# A nanobody against gamma-crystallin D

Target, gamma-crystallin D: LSSPSLQITFYEDRGFQGRHYECSSDHANLQPYVGRCNSIRVDSGCWMLYEQPNFSGCQYFLRRGDYPDYQQWMGLSDSIRSCRLI

Starting nanobody binder, numbered sequentially along its chain: QVQLVESGGGLVQAGGSLRLSCAVSGRTLSDSPAGWFRQAPGKEREFVATIILGFDHTLYADSVKGRFTISRDTAKNMVFLQMNSLKIEDTALYYCAVEDGRKAVNLANPRLYDYWGQGTQVTVSS

Structure prediction before any mutation:
């Protein structure tokens, strides 16, 4: 029996379209996996998202939910470069 | 209903220290960002520090990093700001604020905080 995963999914395009990357742990550098990020699903846990690698730059606290465009997390751009489960 | 009351402000010489307190009454808001903001005359309200209640995550403005420490006392439902190595530019009215249940929060954006205290004045003299 797997635990409910602490999972966030980054989507390339708005409305949960395009390529996506699922993660369940901290990532100091999302660049290899996520180019642009225009929608996000948070299935469980609360997450801190950062516009720069290494947990730097503007940061956004996201609770569980669907974010169909980056304005939904108050982002200034489609650039997310690190994330941390909190 | 939620009420926030700041205390601990005052006049202090540059290089000195003050500790601000924010008493939160009404309902306890678990997992909510709670923060300190400040406003000097003629300037916009500026982010100082936040802590996410229920987690151990903190964020500081670059101008105060290393000098200020945000903390909390869960049993007393209080949030604190320890301010060391104070500078004249730290002079401002300091506000405590708490967010309530938003899906997403830019922690440094005062518009996303729902409850605010009346502020406590900090004045740093040379």
């Amino acid at each position: 029996l797997s635990s409910p995963s602490l999972q966030i999914t980054f989507y390339e395009d708005r409305g949960f379209q395009g390529r996506h990357y699922e993660c369940s742990s901290d990532h100091a550098n999302l660049q290899p996996y996520v180019g642009r990020c225009n929608s996000i699903r948070v299935d469980s846990g609360c997450w801190m998202l950062y516009e720069q690698p290494n947990f730097s730059g503007c940061q956004y606290f996201l609770r569980r939910g669907d974010y169909p465009d980056y304005q939904q997390w108050m982002g200034l751009s489609d650039s997310i470069r690190s994330c941390r489960l909190i | 209903q939620v009420q926030l009351v700041e205390s601990g402000g005052g006049l202090v010489q540059a290089g000195g220290s003050l500790r601000l307190s924010c008493a939160v009454s009404g309902r306890t808001l678990s997992d909510s960002p709670a923060g300190w903001f400040r406003q000097a005359p003629g300037k916009e309200r500026e982010f100082v520090a936040t802590i996410i209640l229920g987690f151990d995550h903190t964020l500081y403005a670059d101008s105060v990093k290393g000098r200020f420490t945000i903390s909390r006392d869960t049993a007393k439902n209080m949030v604190f700001l320890q301010m060391n190595s104070l500078k004249i530019e730290d002079t401002a009215l300091y506000y405590c604020a708490v967010e309530d249940g938003r899906k997403a929060v830019n922690l440094a954006n005062p518009r996303l905080y729902d409850y605010w205290g009346q502020g406590t004045q900090v004045t740093v003299s040379s």

Every structure and binding outcome described here was predicted by computation, and none was measured.

## The binder's loops around target Phe61 and Arg63

Trial 1 gave the binder isoleucine in place of His57, aspartate in place of Gly101 and tyrosine in place of Lys103. According to the prediction, it became far worse at holding the target. His57 had hydrogen-bonded to target Gln59, Gly101 had grazed target Arg63, and Lys103 had bonded to target Arg63, Asp66 and Tyr67. The variant could not be placed reliably, and no single mutation could be blamed.

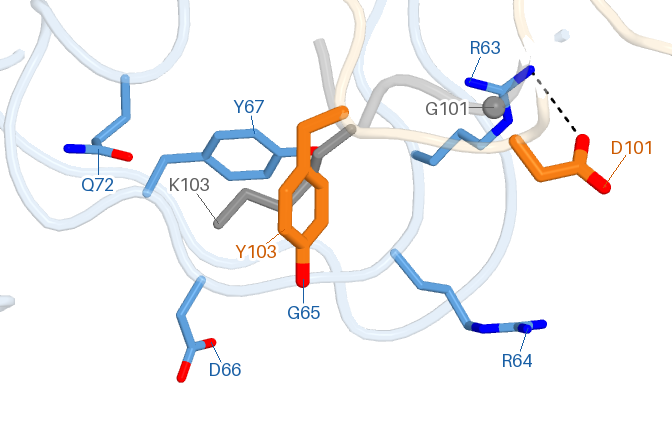
Tyrosine in place of Lys103 and aspartate in place of Gly101 near target Arg63 and Tyr67, with old side chains gray, new ones orange and target residues blue. Only one of the repeated predictions is pictured each time, with dashes for its possible hydrogen bonds; the text goes by what most predictions agree on, which may be fewer bonds.

In trial 2, the binder with arginine in place of Pro33 fell far below the starting design in predicted binding. This CDR1 proline had rested against target Phe61. No dependable pose emerged, but a long, charged side chain probably fitted poorly beside that nonpolar ring.

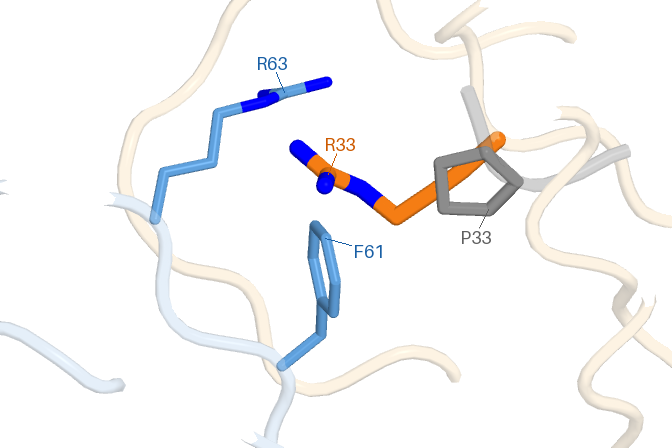
Arginine in place of Pro33, near target Phe61 and Arg63.

Trial 3 put tryptophan in place of Leu107, and the computed verdict was much weaker binding. The CDR3 leucine had packed against target Met48 and Phe61. Tryptophan is also hydrophobic but may have been too bulky there; the binder's placement was too uncertain to tell.

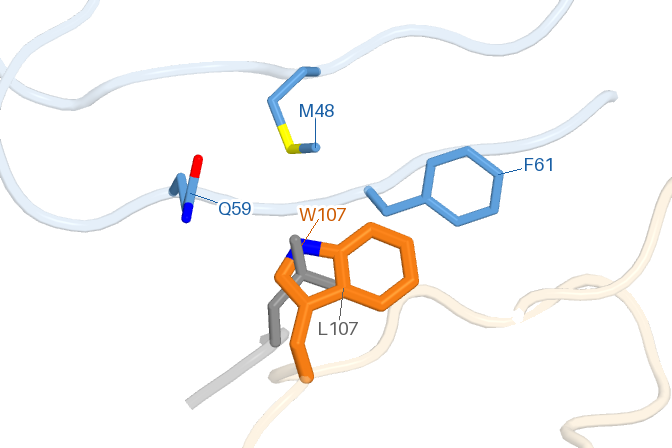
Tryptophan in place of Leu107, near target Met48, Gln59 and Phe61.

## CDR2 and the patch around target Met48 and Ile86

Trial 4 introduced isoleucine in place of His57, which impaired predicted binding. Histidine had lain against target Met48 and hydrogen-bonded to target Gln59. Isoleucine offers neither a flat ring nor a polar group, and the variant had no trustworthy pose.

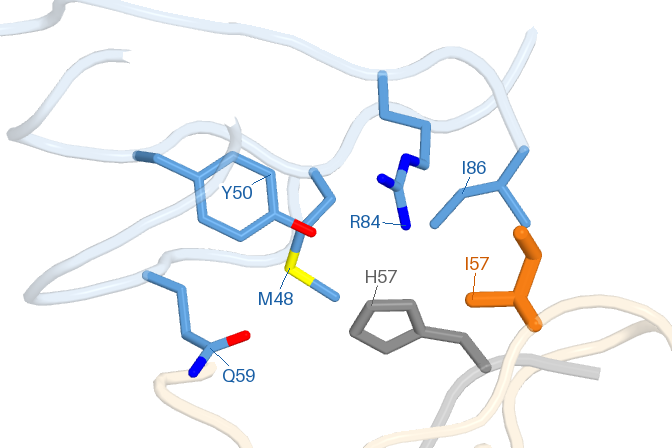
Isoleucine in place of His57, near target Met48 and Gln59.

Trial 5, with tryptophan in place of Phe55, led to a loss of predicted affinity. Phenylalanine had covered a hydrophobic patch formed by target Cys46, Phe61 and Ile86. The new contacts remained unresolved, though the larger ring system plausibly disturbed a close fit.

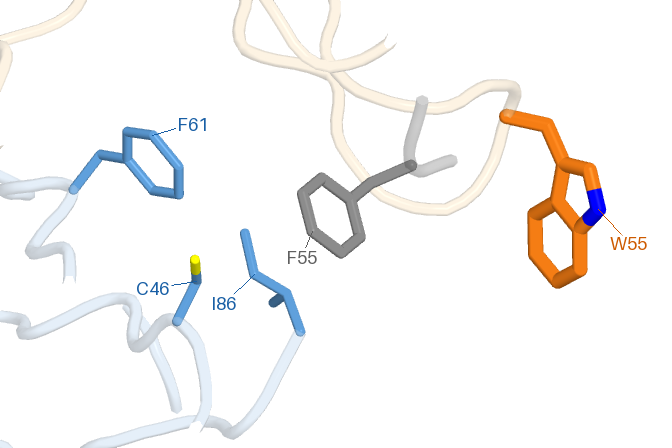
Tryptophan in place of Phe55, laid onto the earlier design's pose beside target Cys46, Phe61 and Ile86.

In trial 6, phenylalanine in place of His57 made the binder better at holding the target, according to the prediction. The new ring kept the contact with target Met48 and reached target Ile86. The hydrogen bond to target Gln59 disappeared, as did one between binder Asp31 and target Arg63. Since isoleucine had fared worse, ring shape seemed to matter beyond hydrophobicity alone. This became the best design so far, and Phe57 was carried forward.

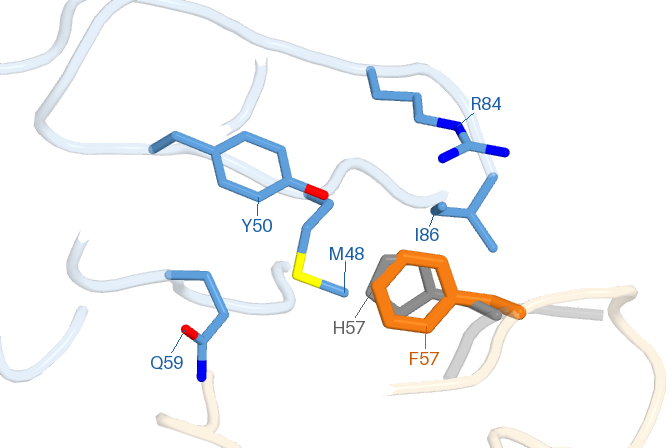
Phenylalanine in place of His57, near target Met48, Gln59 and Ile86.

Trial 7 combined tyrosine in place of Ile52, arginine in place of Leu59 and phenylalanine in place of Asn106. This binder was predicted to underperform the best design so far by a wide margin. The original residues had touched target Phe61, Gln59 and Tyr60, respectively. Every replacement was larger, suggesting crowding, but there was no reliable structure to confirm it.

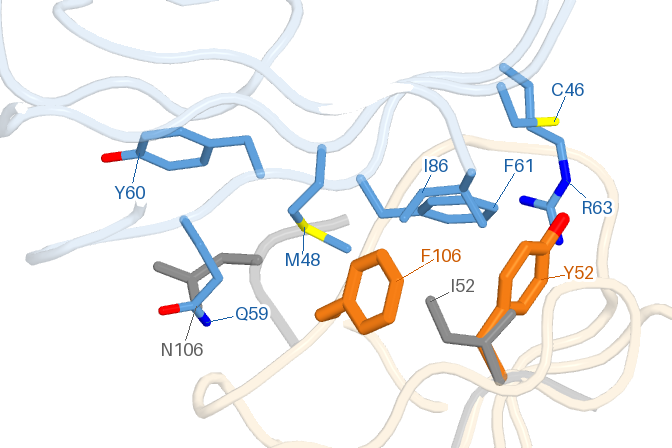
Tyrosine in place of Ile52 and phenylalanine in place of Asn106, laid onto the earlier design's pose near target Tyr60 and Phe61.

## CDR3 along target Arg63 to Tyr67

For leucine in place of Lys103, in trial 8, the computed verdict was weaker binding. Leucine preserved the backbone hydrogen bonds with target Arg63 and Tyr67 and still leaned on that tyrosine. It lost the bond to the backbone of target Asp66, which suggested that lysine's amino tip supplied something a hydrocarbon could not.

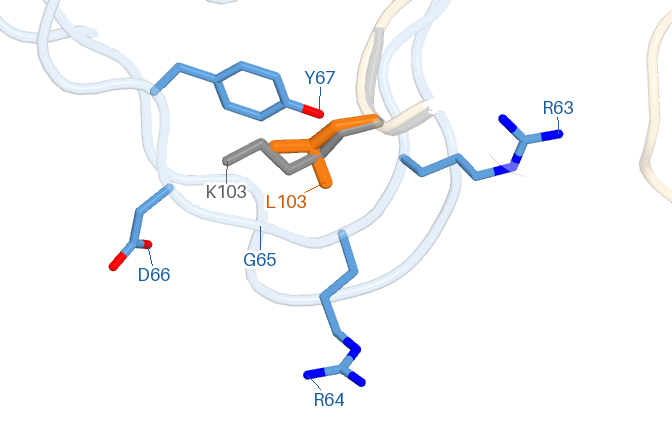
Leucine in place of Lys103, near target Arg63, Asp66 and Tyr67.

Trial 9 introduced valine in place of Phe57, glutamate in place of Gly101 and threonine in place of Lys103. Severe impairment of predicted binding followed, with no credible pose. Valine lacked the ring that had spanned target Met48 and Ile86, and threonine was probably too short to reach target Asp66. Glutamate's effect near target Arg63 could not be separated from theirs.

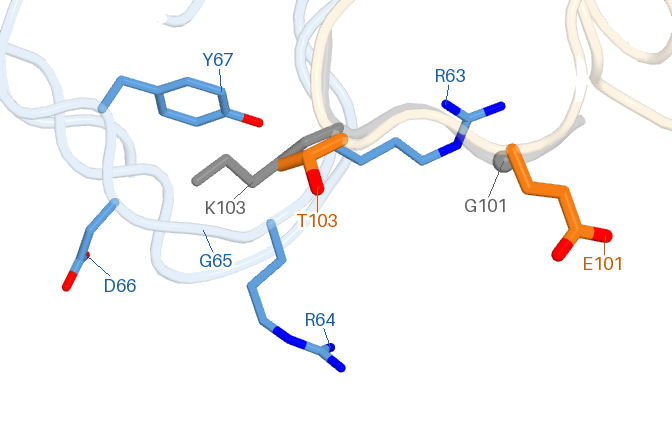
Threonine in place of Lys103 and glutamate in place of Gly101, near target Arg63 and Asp66.

Trial 10 used tyrosine in place of Phe57, isoleucine in place of Arg102 and arginine in place of Lys103, giving a large loss of predicted affinity. Binder residues 102 and 103 had both made backbone hydrogen bonds to target Arg63. Even with a ring retained at 57 and a positive charge at 103, the binder could not be positioned with confidence, so the cause stayed open.

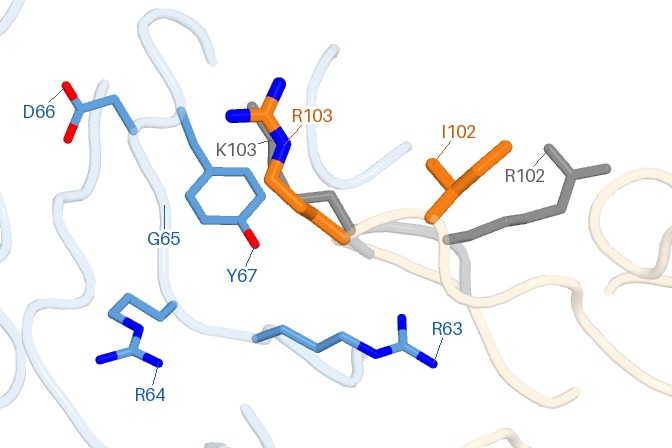
Arginine in place of Lys103 and isoleucine in place of Arg102, near target Arg63 and Tyr67.

Trial 11 put aspartate in place of Phe57, aspartate in place of Gly101 and tyrosine in place of Lys103. The binder was predicted to be far worse at holding the target, and its contacts could not be established. A charge beside nonpolar target Met48 and Ile86 may have been costly, as may removing the lysine that bonded to target Asp66.

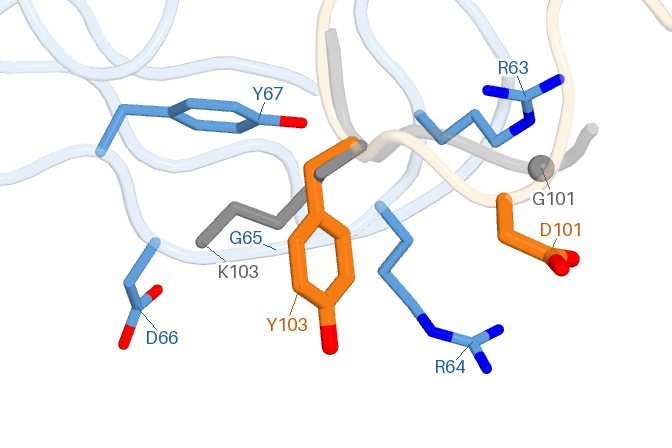
Tyrosine in place of Lys103 and aspartate in place of Gly101, near target Arg63, Asp66 and Tyr67.

In trial 12, the binder carried leucine in place of Arg102, asparagine in place of Lys103 and phenylalanine in place of Val105. It trailed the best design so far in modelled binding. Backbone hydrogen bonds to target Phe61, Arg63 and Tyr67 survived, but the bond to target Asp66 did not. Binder Phe105 settled against target Phe61 while binder Pro33 lost contact with it, so the added ring may only have traded one contact for another.

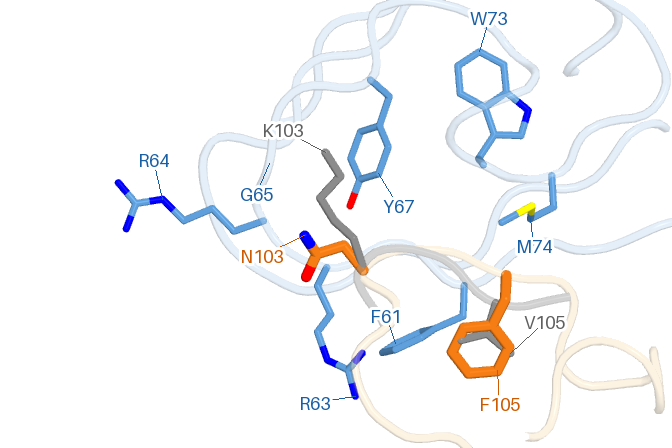
Asparagine in place of Lys103 and phenylalanine in place of Val105, near target Phe61, Arg63 and Tyr67.

## The surface around target Gln59, Tyr60 and Met74

Trial 13 put phenylalanine in place of Ala108, and the predicted verdict was poorer binding. Alanine had only brushed target Gln59, whereas phenylalanine packed against it. The contacts did not explain the decline, although a polar glutamine may offer little to a hydrophobic ring.

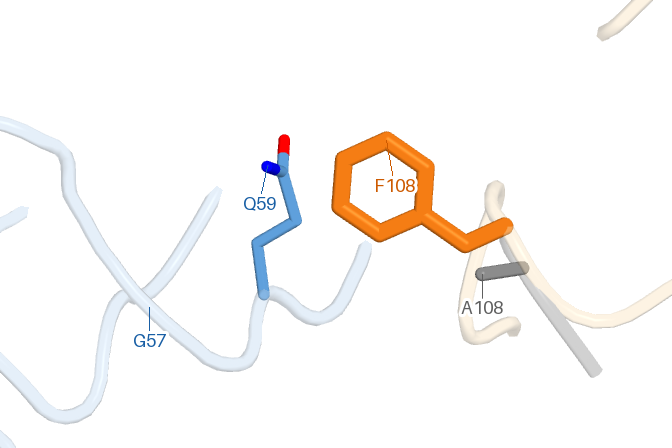
Phenylalanine in place of Ala108, near target Gly57 and Gln59.

Trial 14 introduced histidine in place of Phe57, histidine in place of Asn106 and serine in place of Leu112. Predicted binding was greatly enhanced. His57 recovered its hydrogen bond to target Gln59 but gave up target Ile86. Where Asn106 had packed only against target Tyr60, His106 also reached target Cys58 and Met74. Ser112 scarcely met that methionine, on which leucine had rested. Nearby, binder Val105 gained packing against target Phe61, while binder Leu107 left that ring and formed a backbone hydrogen bond with target Gln59.

Broader packing at 106 and better backbone pairing offered a plausible explanation, but no mutation was isolated. All three were carried forward in the new best design so far.

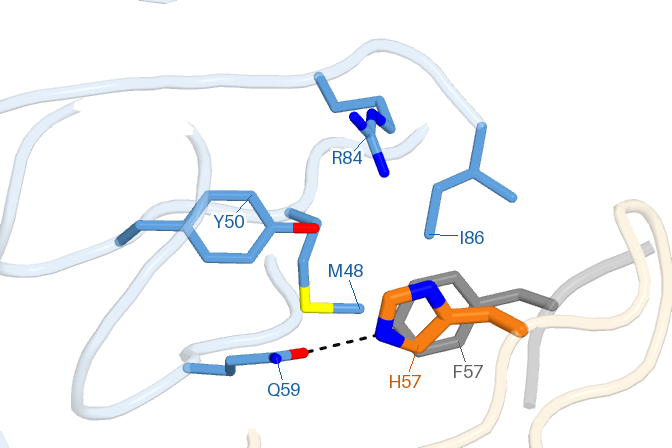
Histidine in place of Phe57, near target Met48, Gln59 and Ile86.

Trial 15, with tryptophan in place of Ala104, produced a steep loss of predicted affinity. Alanine had nestled among target Leu62, Tyr67 and Trp73. Tryptophan kept these partners, added target Leu49, Tyr60 and Leu76, and hydrogen-bonded to the backbone of target Trp73. The extra contacts may have reflected a large ring forced into a small hollow.

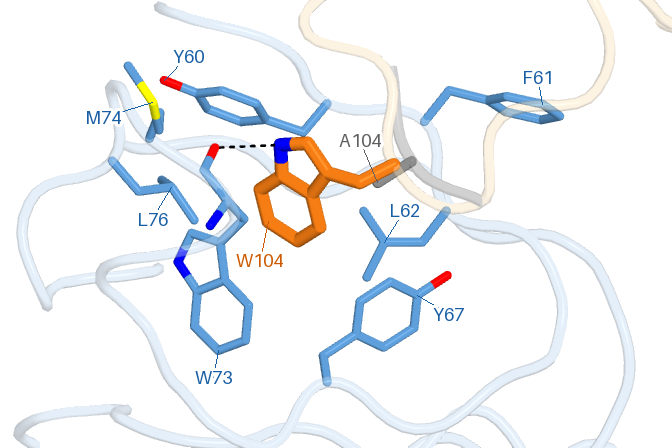
Tryptophan in place of Ala104, near target Leu62, Tyr67 and Trp73.

Trial 16 combined leucine in place of Lys103, glycine in place of Ala104 and valine in place of Ser112. According to the prediction, the binder held the target far less well. Valine restored packing against target Met74, but leucine lost the bond to target Asp66, and glycine merely skimmed the hollow that alanine had occupied. Either loss could have contributed, as could glycine's flexibility.

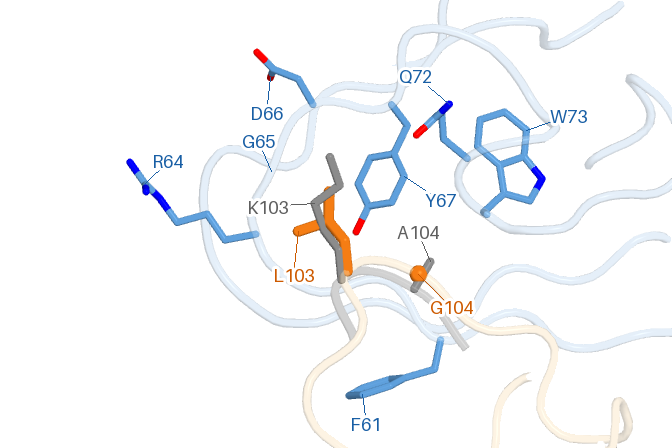
Leucine in place of Lys103 and glycine in place of Ala104, near target Asp66, Tyr67 and Trp73.

In trial 17, the binder had arginine in place of Lys103, tyrosine in place of His106 and valine in place of Ser112. Its predicted binding fell far short of the best design so far. Arginine lost all of lysine's hydrogen bonds and its packing, keeping only a faint contact with target Arg63. Tyr106 retained target Cys58 and Tyr60 but lost target Met74, which binder Val112 now touched. The disruption at 103 seemed a likely contributor, though it was not tested alone.

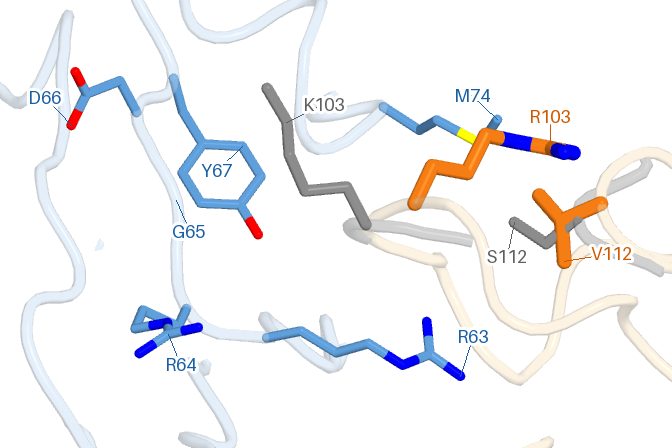
Arginine in place of Lys103 and valine in place of Ser112, near target Arg63, Tyr67 and Met74.

For methionine in place of His106, in trial 18, the computed verdict was roughly steady binding. Methionine met the same target residues, Cys58, Tyr60 and Met74, although binder Ala104 slipped off target Tyr67. Covering this patch appeared to matter more than having a ring. His106 was retained.

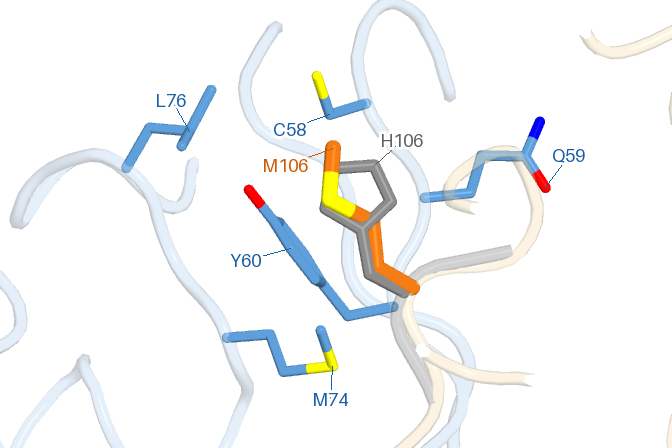
Methionine in place of His106, near target Cys58, Tyr60 and Met74.

## CDR1 beside target Phe61

Trial 19 introduced valine in place of Pro33, which enhanced predicted binding. Both residues lay against target Phe61, so the contacts did not explain the gain. Valine, compact and nonpolar unlike the earlier arginine, may have fitted more closely or eased proline's constraint on the backbone. The mutation was kept.

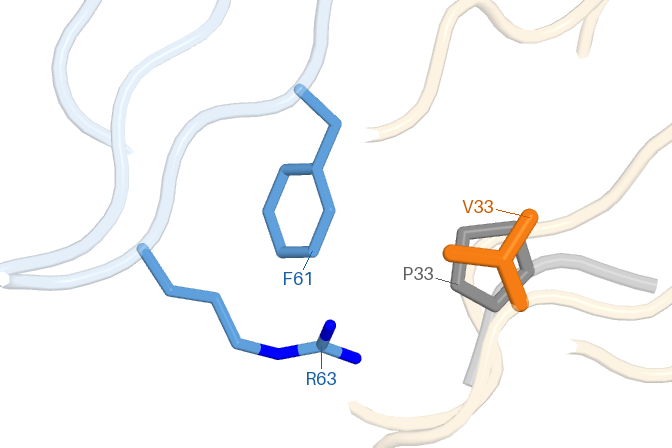
Valine in place of Pro33, near target Phe61 and Arg63.

## The whole interface

The best design overall came from trial 19 and was predicted to bind far better than the start, with a confidently modelled interface. It carried valine in place of Pro33, histidine in place of Asn106 and serine in place of Leu112, with position 57 back at histidine.

Final sequence: QVQLVESGGGLVQAGGSLRLSCAVSGRTLSDSVAGWFRQAPGKEREFVATIILGFDHTLYADSVKGRFTISRDTAKNMVFLQMNSLKIEDTALYYCAVEDGRKAVHLANPRSYDYWGQGTQVTVSS

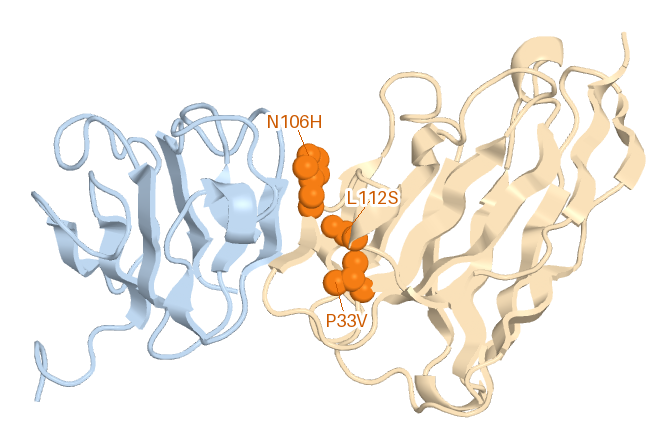
The final complex, with the target pale blue, the binder pale orange and side chains that differ from the start as orange spheres.

The predictions favored a binder that surrounded target Phe61 with nonpolar side chains (Val33, Ile52, Phe55 and Val105) and paired its CDR3 backbone at 103, 105 and 107 with target Arg63, Phe61 and Gln59. Binder Glu99, never varied, added a salt bridge to target Arg63. The preferred side chains were lysine at 103 to reach target Asp66, alanine at 104 for the hollow by target Trp73, and histidine or methionine at 106 to span target Cys58, Tyr60 and Met74. Target Met48 suited leucine at 107 and phenylalanine or histidine at 57, while packing from 112 appeared dispensable.

The predictions disfavored tryptophan at binder positions 55, 104 and 107, phenylalanine at 108, arginine at 33, isoleucine at 57, and every variant that replaced Lys103. Overall, they favored side chains sized to the available space over bulk that simply added contacts.